# Minibinder variants against an HTH GntR-type domain

This site on a bacterial HTH gntR-type domain-containing protein poses a problem of mixed chemistry. Hydrophobic side chains lie between charges of both signs, beside loops with exposed backbone. A binder has to cover the greasy surface without leaving the neighboring polar groups buried and unpaired.

Target sequence: MITIDYTSRLPLYEQIVERFQMLIIKGILPSGSQMPSVRALAVDLALNPNTIQKAYSMLEQQGYIFSVKGRGNFVADVHTQICEKQNRCKADLKELVSHARELDISEEECHRLIEEIYHTEVSHD

Starting 65-residue minibinder: PPDVSAADNPNADPEFYRQEREDSLETFIAFSANLRRHVESGGAISPEDLEFAKLIIRRAWAAYQ

Computed backbone of the complex, before any changes:
């Protein structure tokens, strides 16, 4: 069974990157754990090894994995990456609320919108 | 760029294969426990990401064998 969405407009290697990023950020693939070999994963996914290689290169460039010569690729410590994502999200939120204030959206309305979001059920699919 | 590991090279040093097997067991144990904990704690995971996680876990077990 293929886990790749062939109807997506993202290149296959970017889809692989996103799936690994999600598992790493969620802590399912913990820091220090070994990544599958490029060749083995390519067989499992029925993809060209070059596609997996490109995905791993992007993950390393982003700091999610690191190479150990003679040992392979390993999951990196991503506390910094998580913190950076949170900080960027907070900055974007501040900018958006500043724009909302310019449009005369009240603080009370902003609080109500936040409460709606935090009280929306999270799907377990 | 990530290392194209010795596991993808048929002429790799025999000591590399022993170390890779040991790393794969640790990986299998850690991934399986963490996935179980994530799901049991009510953590969100898409069906696609769940199937991908299972594939990676099975790969780690296969590499240990």
């Amino acid at each position: 069974m293929i886990t790749i969405d062939y109807t997506s407009r993202l290149p296959l290697y970017e889809q692989i990157v996103e799936r690994f990023q999600m598992l790493i950020i969620k802590g399912i693939l913990p820091s220090g754990s070994q990544m599958p070999s490029v060749r083995a994963l390519a067989v499992d996914l029925a993809l060209n090894p070059n596609t997996i290689q490109k995905a791993y290169s992007m993950l390393e460039q982003q700091g999610y994995i690191f190479s150990v010569k003679g040992r392979g690729n390993f999951v990196a410590d991503v506390h910094t990456q998580i913190c950076e994502k949170q900080n960027r999200c907070k900055a974007d939120l501040k900018e958006l609320v500043s724009h909302a204030r310019e449009l005369d959206i009240s603080e009370e309305e902003c609080h109500r919108l936040i409460e709606e979001i935090y009280h929306t059920e999270v799907s377990h699919d | 760029p990530p290392d194209v590991s010795a596991a993808d090279n048929p002429n790799a040093d025999p000591e590399f294969y022993r170390q890779e097997r040991e790393d794969s067991l640790e990986t299998f144990i850690a991934f399986s426990a963490n996935l179980r904990r994530h799901v049991e704690s009510g953590g969100a995971i898409s069906p696609e990401d769940l199937e991908f996680a299972k594939l990676i876990i099975r790969r780690a077990w296969a590499a240990y064998q």

The binder's first helix runs along the target's Gly27 to Gln34 loop and reaches its Arg71. The second covers target Phe20, Leu23 and Pro36, flanked by salt bridges to target Arg19 and Asp44. All structures and binding effects here are computed, not measured. Each variant is made from the best design so far and compared with it.

## E26R

Glu26, on the binder's first helix, has no steady contact with the target. In the prediction, E26R appears beneficial to binding, and it is carried forward. Arg26 hydrogen-bonds to the backbone of target Gly32. Arginine can donate to a carbonyl where glutamate cannot, which probably outweighs the repulsion from target Arg71 nearby.

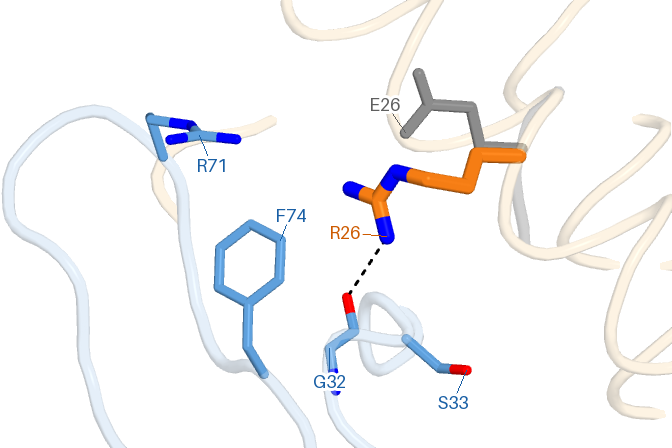
E26R near target Gly32 and Arg71, with the old side chain gray, the new one orange and target residues blue. Only one of the repeated predictions is pictured each time, with dashes for its possible hydrogen bonds; some don't hold up in repeat predictions, and the text doesn't count them.

## L35S and R59W

Binder Leu35, on the first helix, rests on target Ile28. Binder Arg59, on the second, touches target Pro36 and Ala40 and forms a salt bridge with Asp44. The predicted verdict is a greatly impaired binder.

Ser35 only grazes Ile28, Trp59 lies against target Gln34, Met35 and Pro36, and binder Arg26 loses its hydrogen bond. Reduced hydrophobic cover and the missing charge pair could each be responsible.

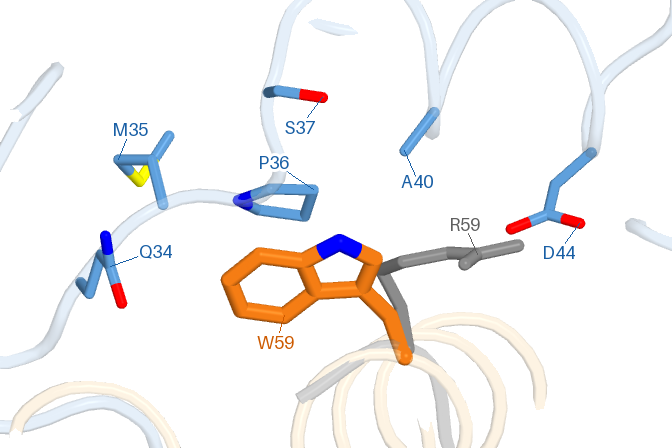
R59W with target Gln34, Met35, Pro36 and Asp44.

## L55R

Leu55, on the binder's second helix, contacts target Ile2 and Asp44. Predicted binding after L55R is weaker. Arg55 touches target Met1 and hydrogen-bonds to the Asp44 backbone without forming a salt bridge, which may be too little return for giving up leucine's packing.

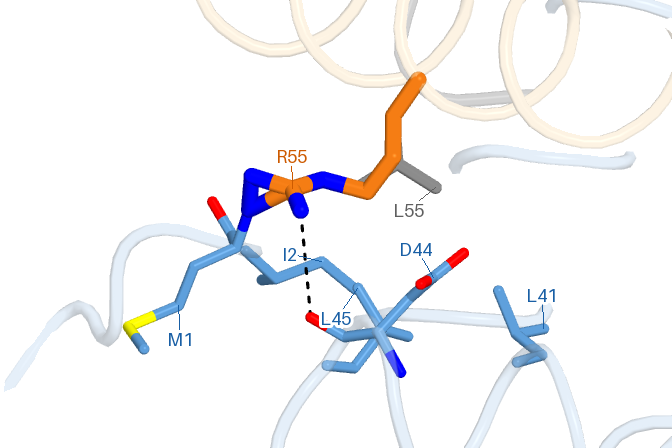
L55R beside target Met1, Ile2 and Asp44.

## S5Y and F16E

Ser5, in the binder's N-terminal loop, has no steady partner, and Phe16, on its first helix, just brushes target Gly70. Together the edits appear beneficial to modelled binding, and both are kept.

Tyr5 settles against target Met35, Pro36, Ser37, Gly72 and Asn73, hydrogen-bonding to the backbones of Met35, Pro36 and Asn73 and to the Asn73 side chain. Binder Val4 gains backbone-to-backbone bonds with target Gly70, Arg71 and Gly72, while binder His38 leaves target Lys26. Glu16 remains marginal. Tyrosine plausibly anchors the loop, although this pair does not separate the two contributions.

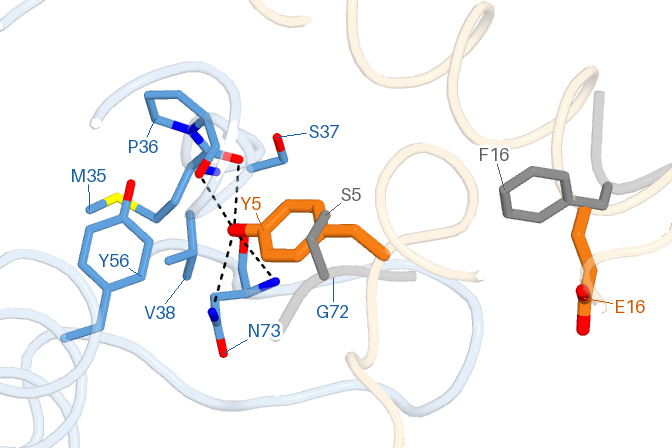
S5Y and F16E, with target Met35, Pro36, Ser37, Gly72 and Asn73.

## L35I and A44L

Binder Leu35 sits on target Ile28, and Ala44, between the binder's helices, bonds through its backbone to target Lys26. The computed verdict is a severely impaired binder. Both contacts survive, though binder Asp8 loses a hydrogen bond to target Ser37. The contacts do not explain so large a drop.

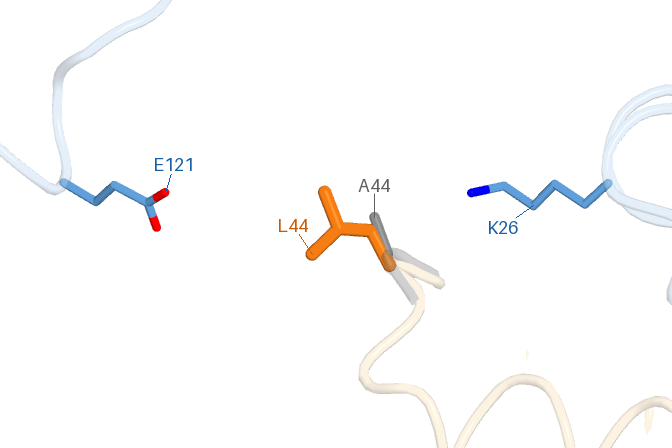
A44L near target Lys26 and Glu121.

## F31Y and A53S

Phe31, on the binder's first helix, touches target Ile28 and Leu29, while Ala53, on its second, meets target Leu23. Binding after these edits is predicted to be far weaker.

Tyr31 lies on target Leu29, Pro30 and Ser33, bonding to Ser33 and the Gln34 backbone. Ser53 still meets Leu23, but binder Val4 loses its backbone bonds. Either added hydroxyl may be costly on this largely nonpolar patch.

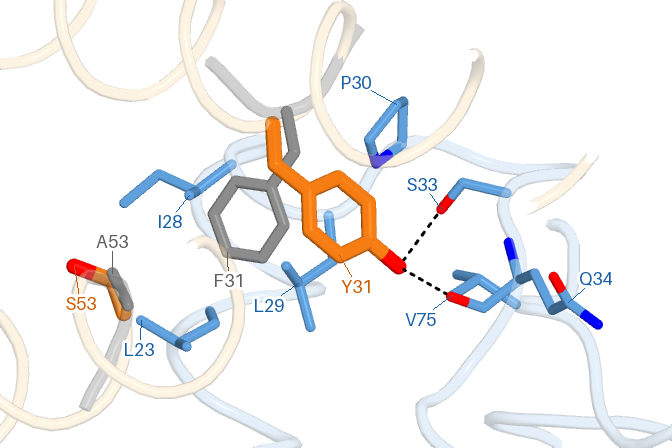
F31Y and A53S among target Leu23, Leu29, Pro30, Ser33 and Gln34.

## E16Y

Binder Glu16 makes only glancing contact with target Gly70. E16Y appears detrimental to predicted binding. Tyr16 touches Gly70 just as lightly, yet the backbone bonds of binder Val4 disappear. Position 16 may therefore act indirectly, by influencing how the N-terminal loop sits.

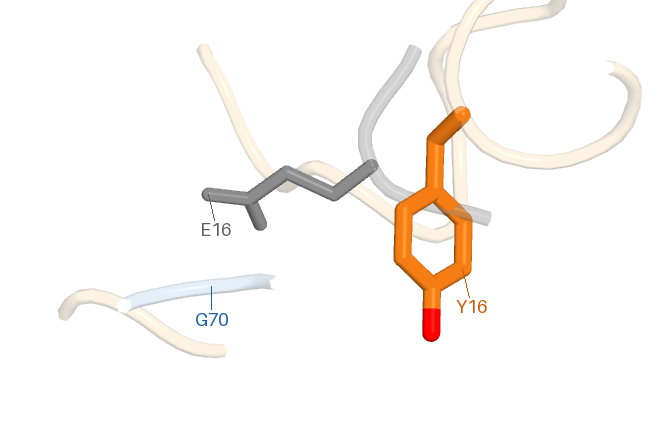
E16Y next to target Gly70.

## I45A and S46M

In the loop between the binder's helices, Ile45 skims target Leu23, Lys26, Ile28 and Val122, and Ser46 has no steady partner. The modelled verdict is a much poorer binder. It cannot be placed reliably, so its contacts are unknown. These residues may support the binder's own fold, since serine often caps the start of a helix.

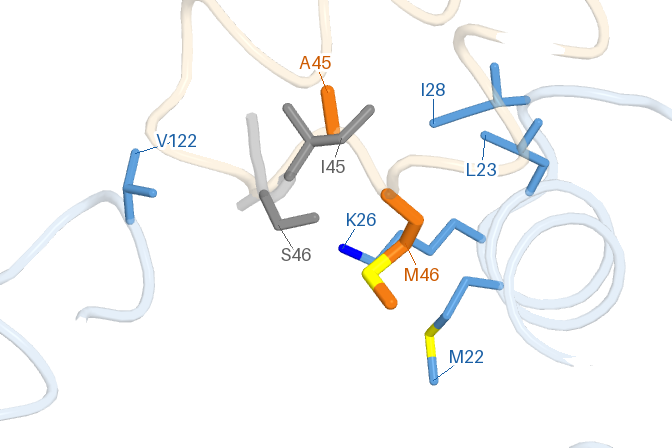
I45A and S46M laid onto the earlier design's pose, near target Leu23, Lys26, Ile28 and Val122.

## E16L and R26N

Binder Glu16 grazes target Gly70, and binder Arg26 bonds to the backbone of target Gly32. Expected binding after the pair is weaker. Leu16 brushes target Arg71, Asn26 holds no steady contact, and binder Val4 loses its backbone bonds. Asparagine is probably too short to reach Gly32, though replacing Glu16 may also contribute.

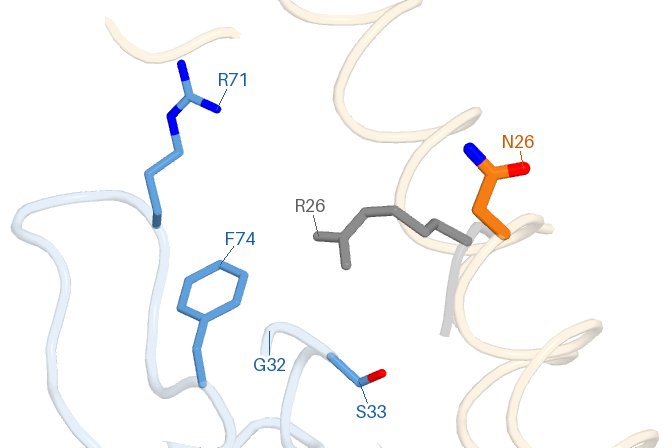
R26N with target Gly32, Ser33 and Arg71.

## D8N and E16S

Asp8, in the binder's N-terminal loop, hydrogen-bonds to target Ser37 and touches Arg39, while binder Glu16 scarcely reaches target Gly70. The edits appear detrimental to computed binding. Neither new residue keeps a steady contact, and binder Val4's backbone bonds are lost. Each edit removes a negative charge that may suit a target surface bearing Arg39 and Arg71.

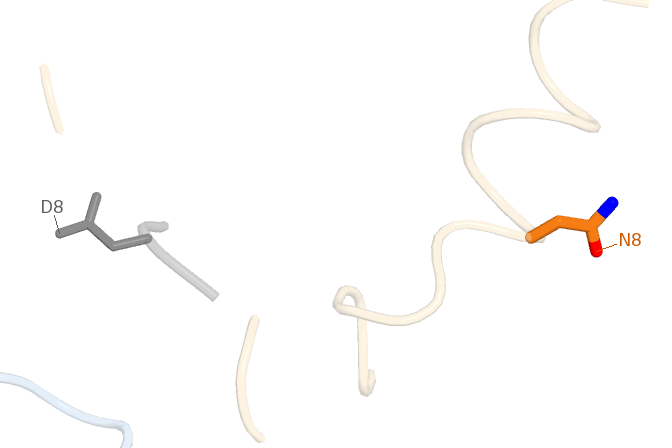
D8N, with the old binder laid onto the new pose and no target residue close enough to draw.

## Y5S and F52Y

Binder Tyr5 bonds to target Met35, Pro36 and Asn73, and Phe52, on the binder's second helix, covers target Arg19, Phe20 and Leu23. The predicted verdict is a heavily impaired binder. No dependable pose emerges. Removing the tyrosine anchor is a likely cause, but a hydroxyl at position 52 could also disturb hydrophobic packing.

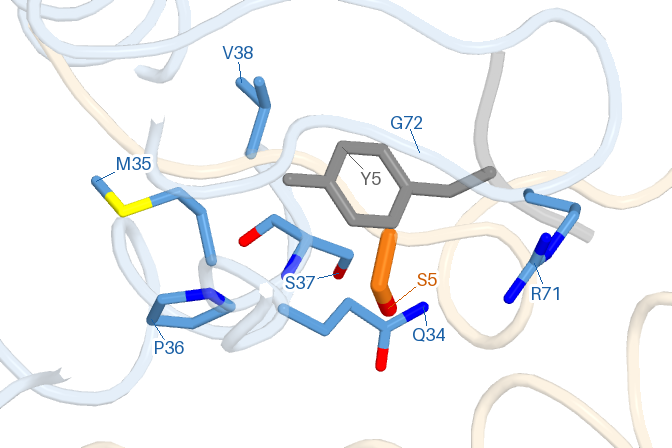
Y5S laid onto the earlier design's pose, beside target Met35, Pro36, Ser37 and Gly72.

## N34D and I56A

Asn34, on the binder's first helix, bonds to the backbone of target Gly27 and touches Ile28. Ile56, on its second, rests against target Phe20 and Pro36. Modelled binding after these edits is far weaker, and the binder's placement is uncertain. Aspartate lacks asparagine's hydrogen-bond donor and alanine fills less space than isoleucine, so either could undermine the interface.

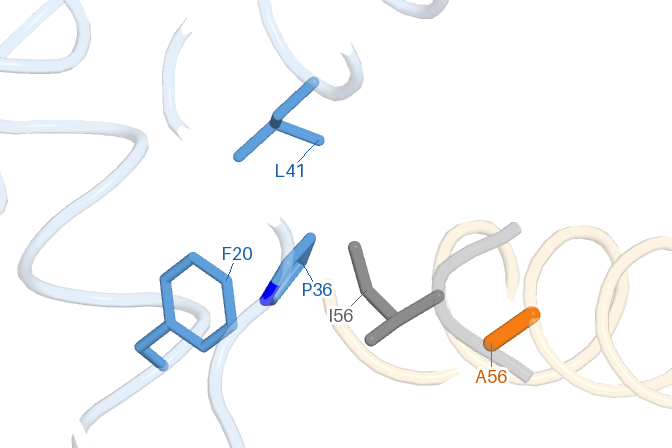
I56A laid onto the earlier design's pose, with target Phe20, Pro36 and Leu41.

## D8Y

Binder Asp8, which contacts target Ser37 and Arg39, now changes alone. D8Y appears strongly detrimental to predicted binding. Tyr8 finds no steady partner, and binder Val4's backbone bonds vanish. As with D8N, the result suggests that a small acidic side chain here helps seat the loop.

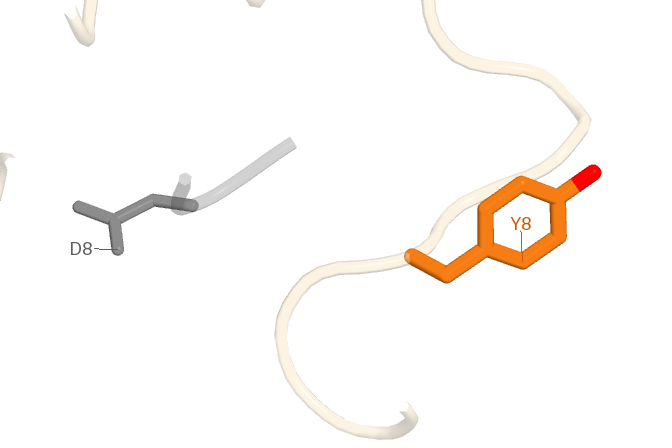
D8Y, with the old binder laid onto the new pose and no target residue within drawing range.

## Y5F and R26L

Binder Tyr5 hydrogen-bonds to target Met35, Pro36 and Asn73, and binder Arg26 to target Gly32. The computed verdict is a greatly impaired binder.

Neither replacement makes steady contact, the pose shifts, and binder Val4 loses its backbone bonds. Both edits remove side-chain hydrogen-bond donors, suggesting that hydrophobic bulk alone is a poor match for the target's exposed backbone.

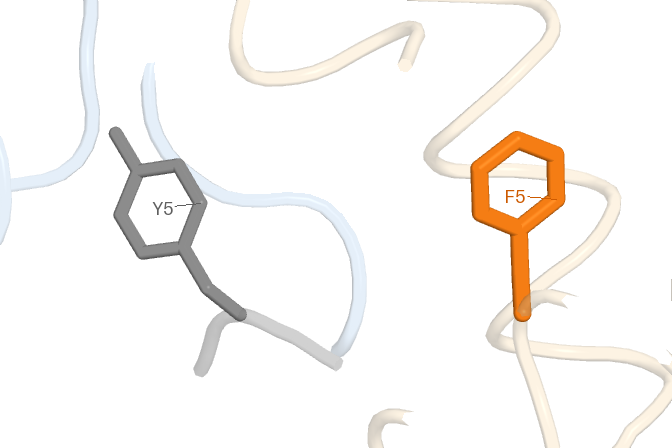
Y5F, with the old binder laid onto the new pose and no target residue near enough to show.

## R59Y

Binder Arg59 touches target Ala40 and pairs with Asp44. Predicted binding after R59Y is much weaker. Tyr59 lies on target Pro36 and Ala40 and bonds to the Ser37 backbone, while binder Asp8 loses its hold on target Ser37 and Arg39. Both aromatic replacements at position 59 forfeit the salt bridge, and their new contacts apparently cannot repay it.

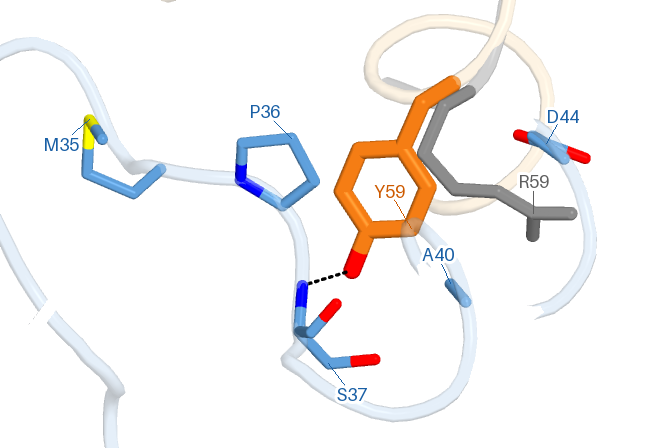
R59Y among target Pro36, Ser37, Ala40 and Asp44.

## V4F and Y5F

Binder Val4 touches target Lys69 and Gly72 and pairs with the backbone from Gly70 to Gly72. Its neighbor Tyr5 bonds to target Met35, Pro36 and Asn73. The edits appear highly detrimental to modelled binding, and no trustworthy pose results. The missing hydroxyl is a suspect shared with the other Y5F variant, but crowding at position 4 is also possible.

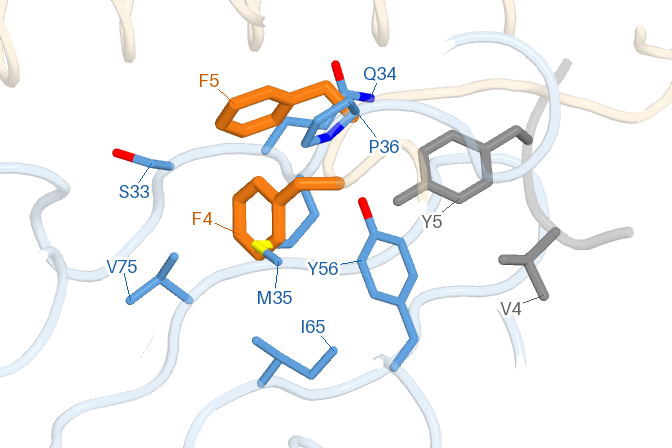
V4F and Y5F laid onto the earlier design's pose, near target Gln34, Met35, Pro36 and Tyr56.

## D13T and F31T

Asp13, in the binder's N-terminal loop, has no steady target contact, and binder Phe31 lies on target Ile28 and Leu29. The predicted verdict is an improved binder, and both edits are carried forward.

Thr13 also lacks a partner, and Thr31 keeps the Ile28 contact. Binder Ala30 now meets target Pro30 and binder His38 regains target Lys26, although binder Asp8 loses its bond to target Ser37. A smaller residue at position 31 may let the helix settle closer, but D13T could share the credit.

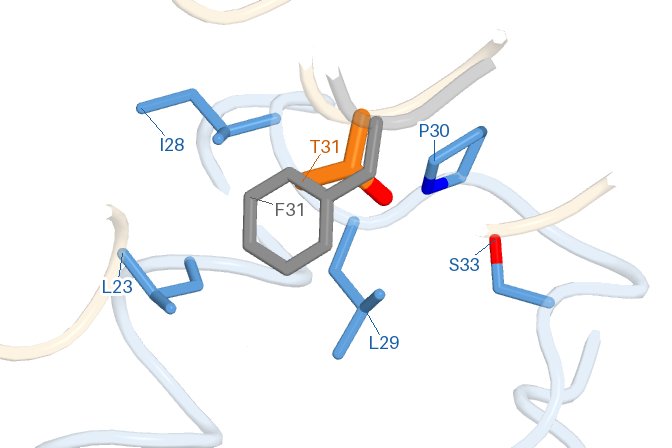
F31T beside target Ile28, Leu29 and Pro30.

## I45H and F52D

Binder Ile45 now touches target His124, and binder Phe52 covers target Arg19, Phe20 and Leu23. Computed binding after these edits is far weaker.

His45 bonds to the backbone of target Ser123. Asp52 forms a salt bridge with target Arg19 and bonds to Thr3, but leaves Phe20, and binder Ala53 parts from target Leu23. The added polar contacts probably cannot offset putting a charge on a hydrophobic patch, though His45 may carry its own cost.

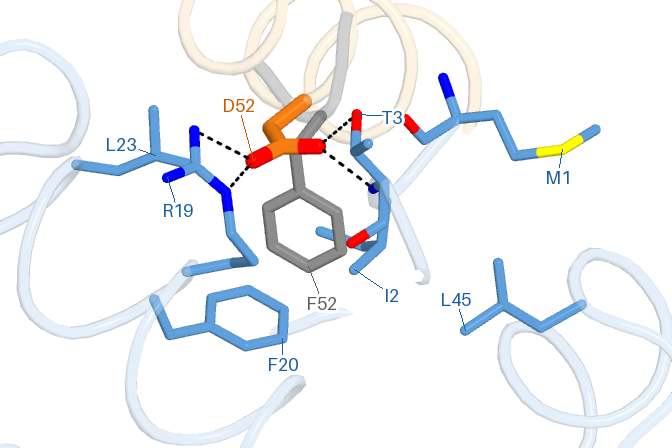
F52D with target Thr3, Arg19, Phe20 and Leu23.

## The design with S5Y, D13T, F16E, E26R and F31T

The best design overall carries these five edits. It is predicted to bind far better than the start, and its interface is modelled with confidence.

Final sequence: PPDVYAADNPNATPEEYRQEREDSLRTFIATSANLRRHVESGGAISPEDLEFAKLIIRRAWAAYQ

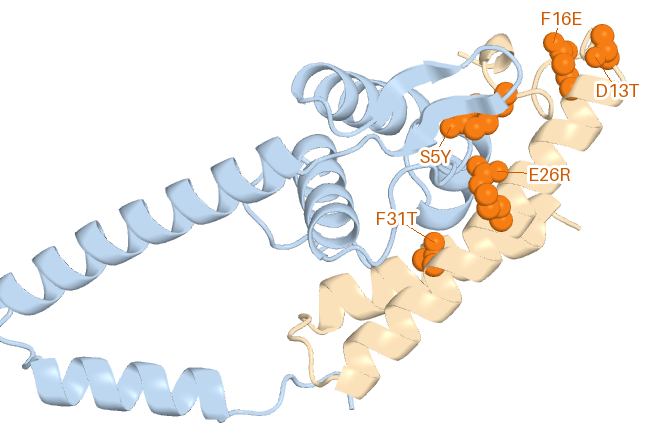
The final complex, with the target pale blue, the binder pale orange and side chains that differ from the start as orange spheres.

## What this target wants

The predictions favor a hydrophobic center with polar partners around it. Binder Phe52, Ala53 and Ile56 cover target Phe20, Leu23 and Pro36, while binder Thr31, Leu35 and His38 gather on target Ile28. Position 31 does not need an aromatic ring. At the edges, binder Asp23, Asp49 and Arg59 pair with target Arg71, Arg19 and Asp44, respectively, though only Arg59 is tested by edits.

The models also favor hydrogen bonds to exposed target backbone, supplied by binder Tyr5, Arg26, Thr27 and Asn34 and the main chain of Val4. Acidic residues at binder positions 8 and 16 seem to support the N-terminal loop, despite making little direct contact in the final model.

Single edits argue against arginine at binder position 55 and tyrosine at 8, 16 or 59. Paired edits, with less certain attribution, argue against removing the Tyr5 hydroxyl, shrinking Ile45 or Ile56, or making positions 35, 52 and 53 polar. The predictions generally favor keeping central packing and existing charge pairs over trading them for new hydrogen bonds.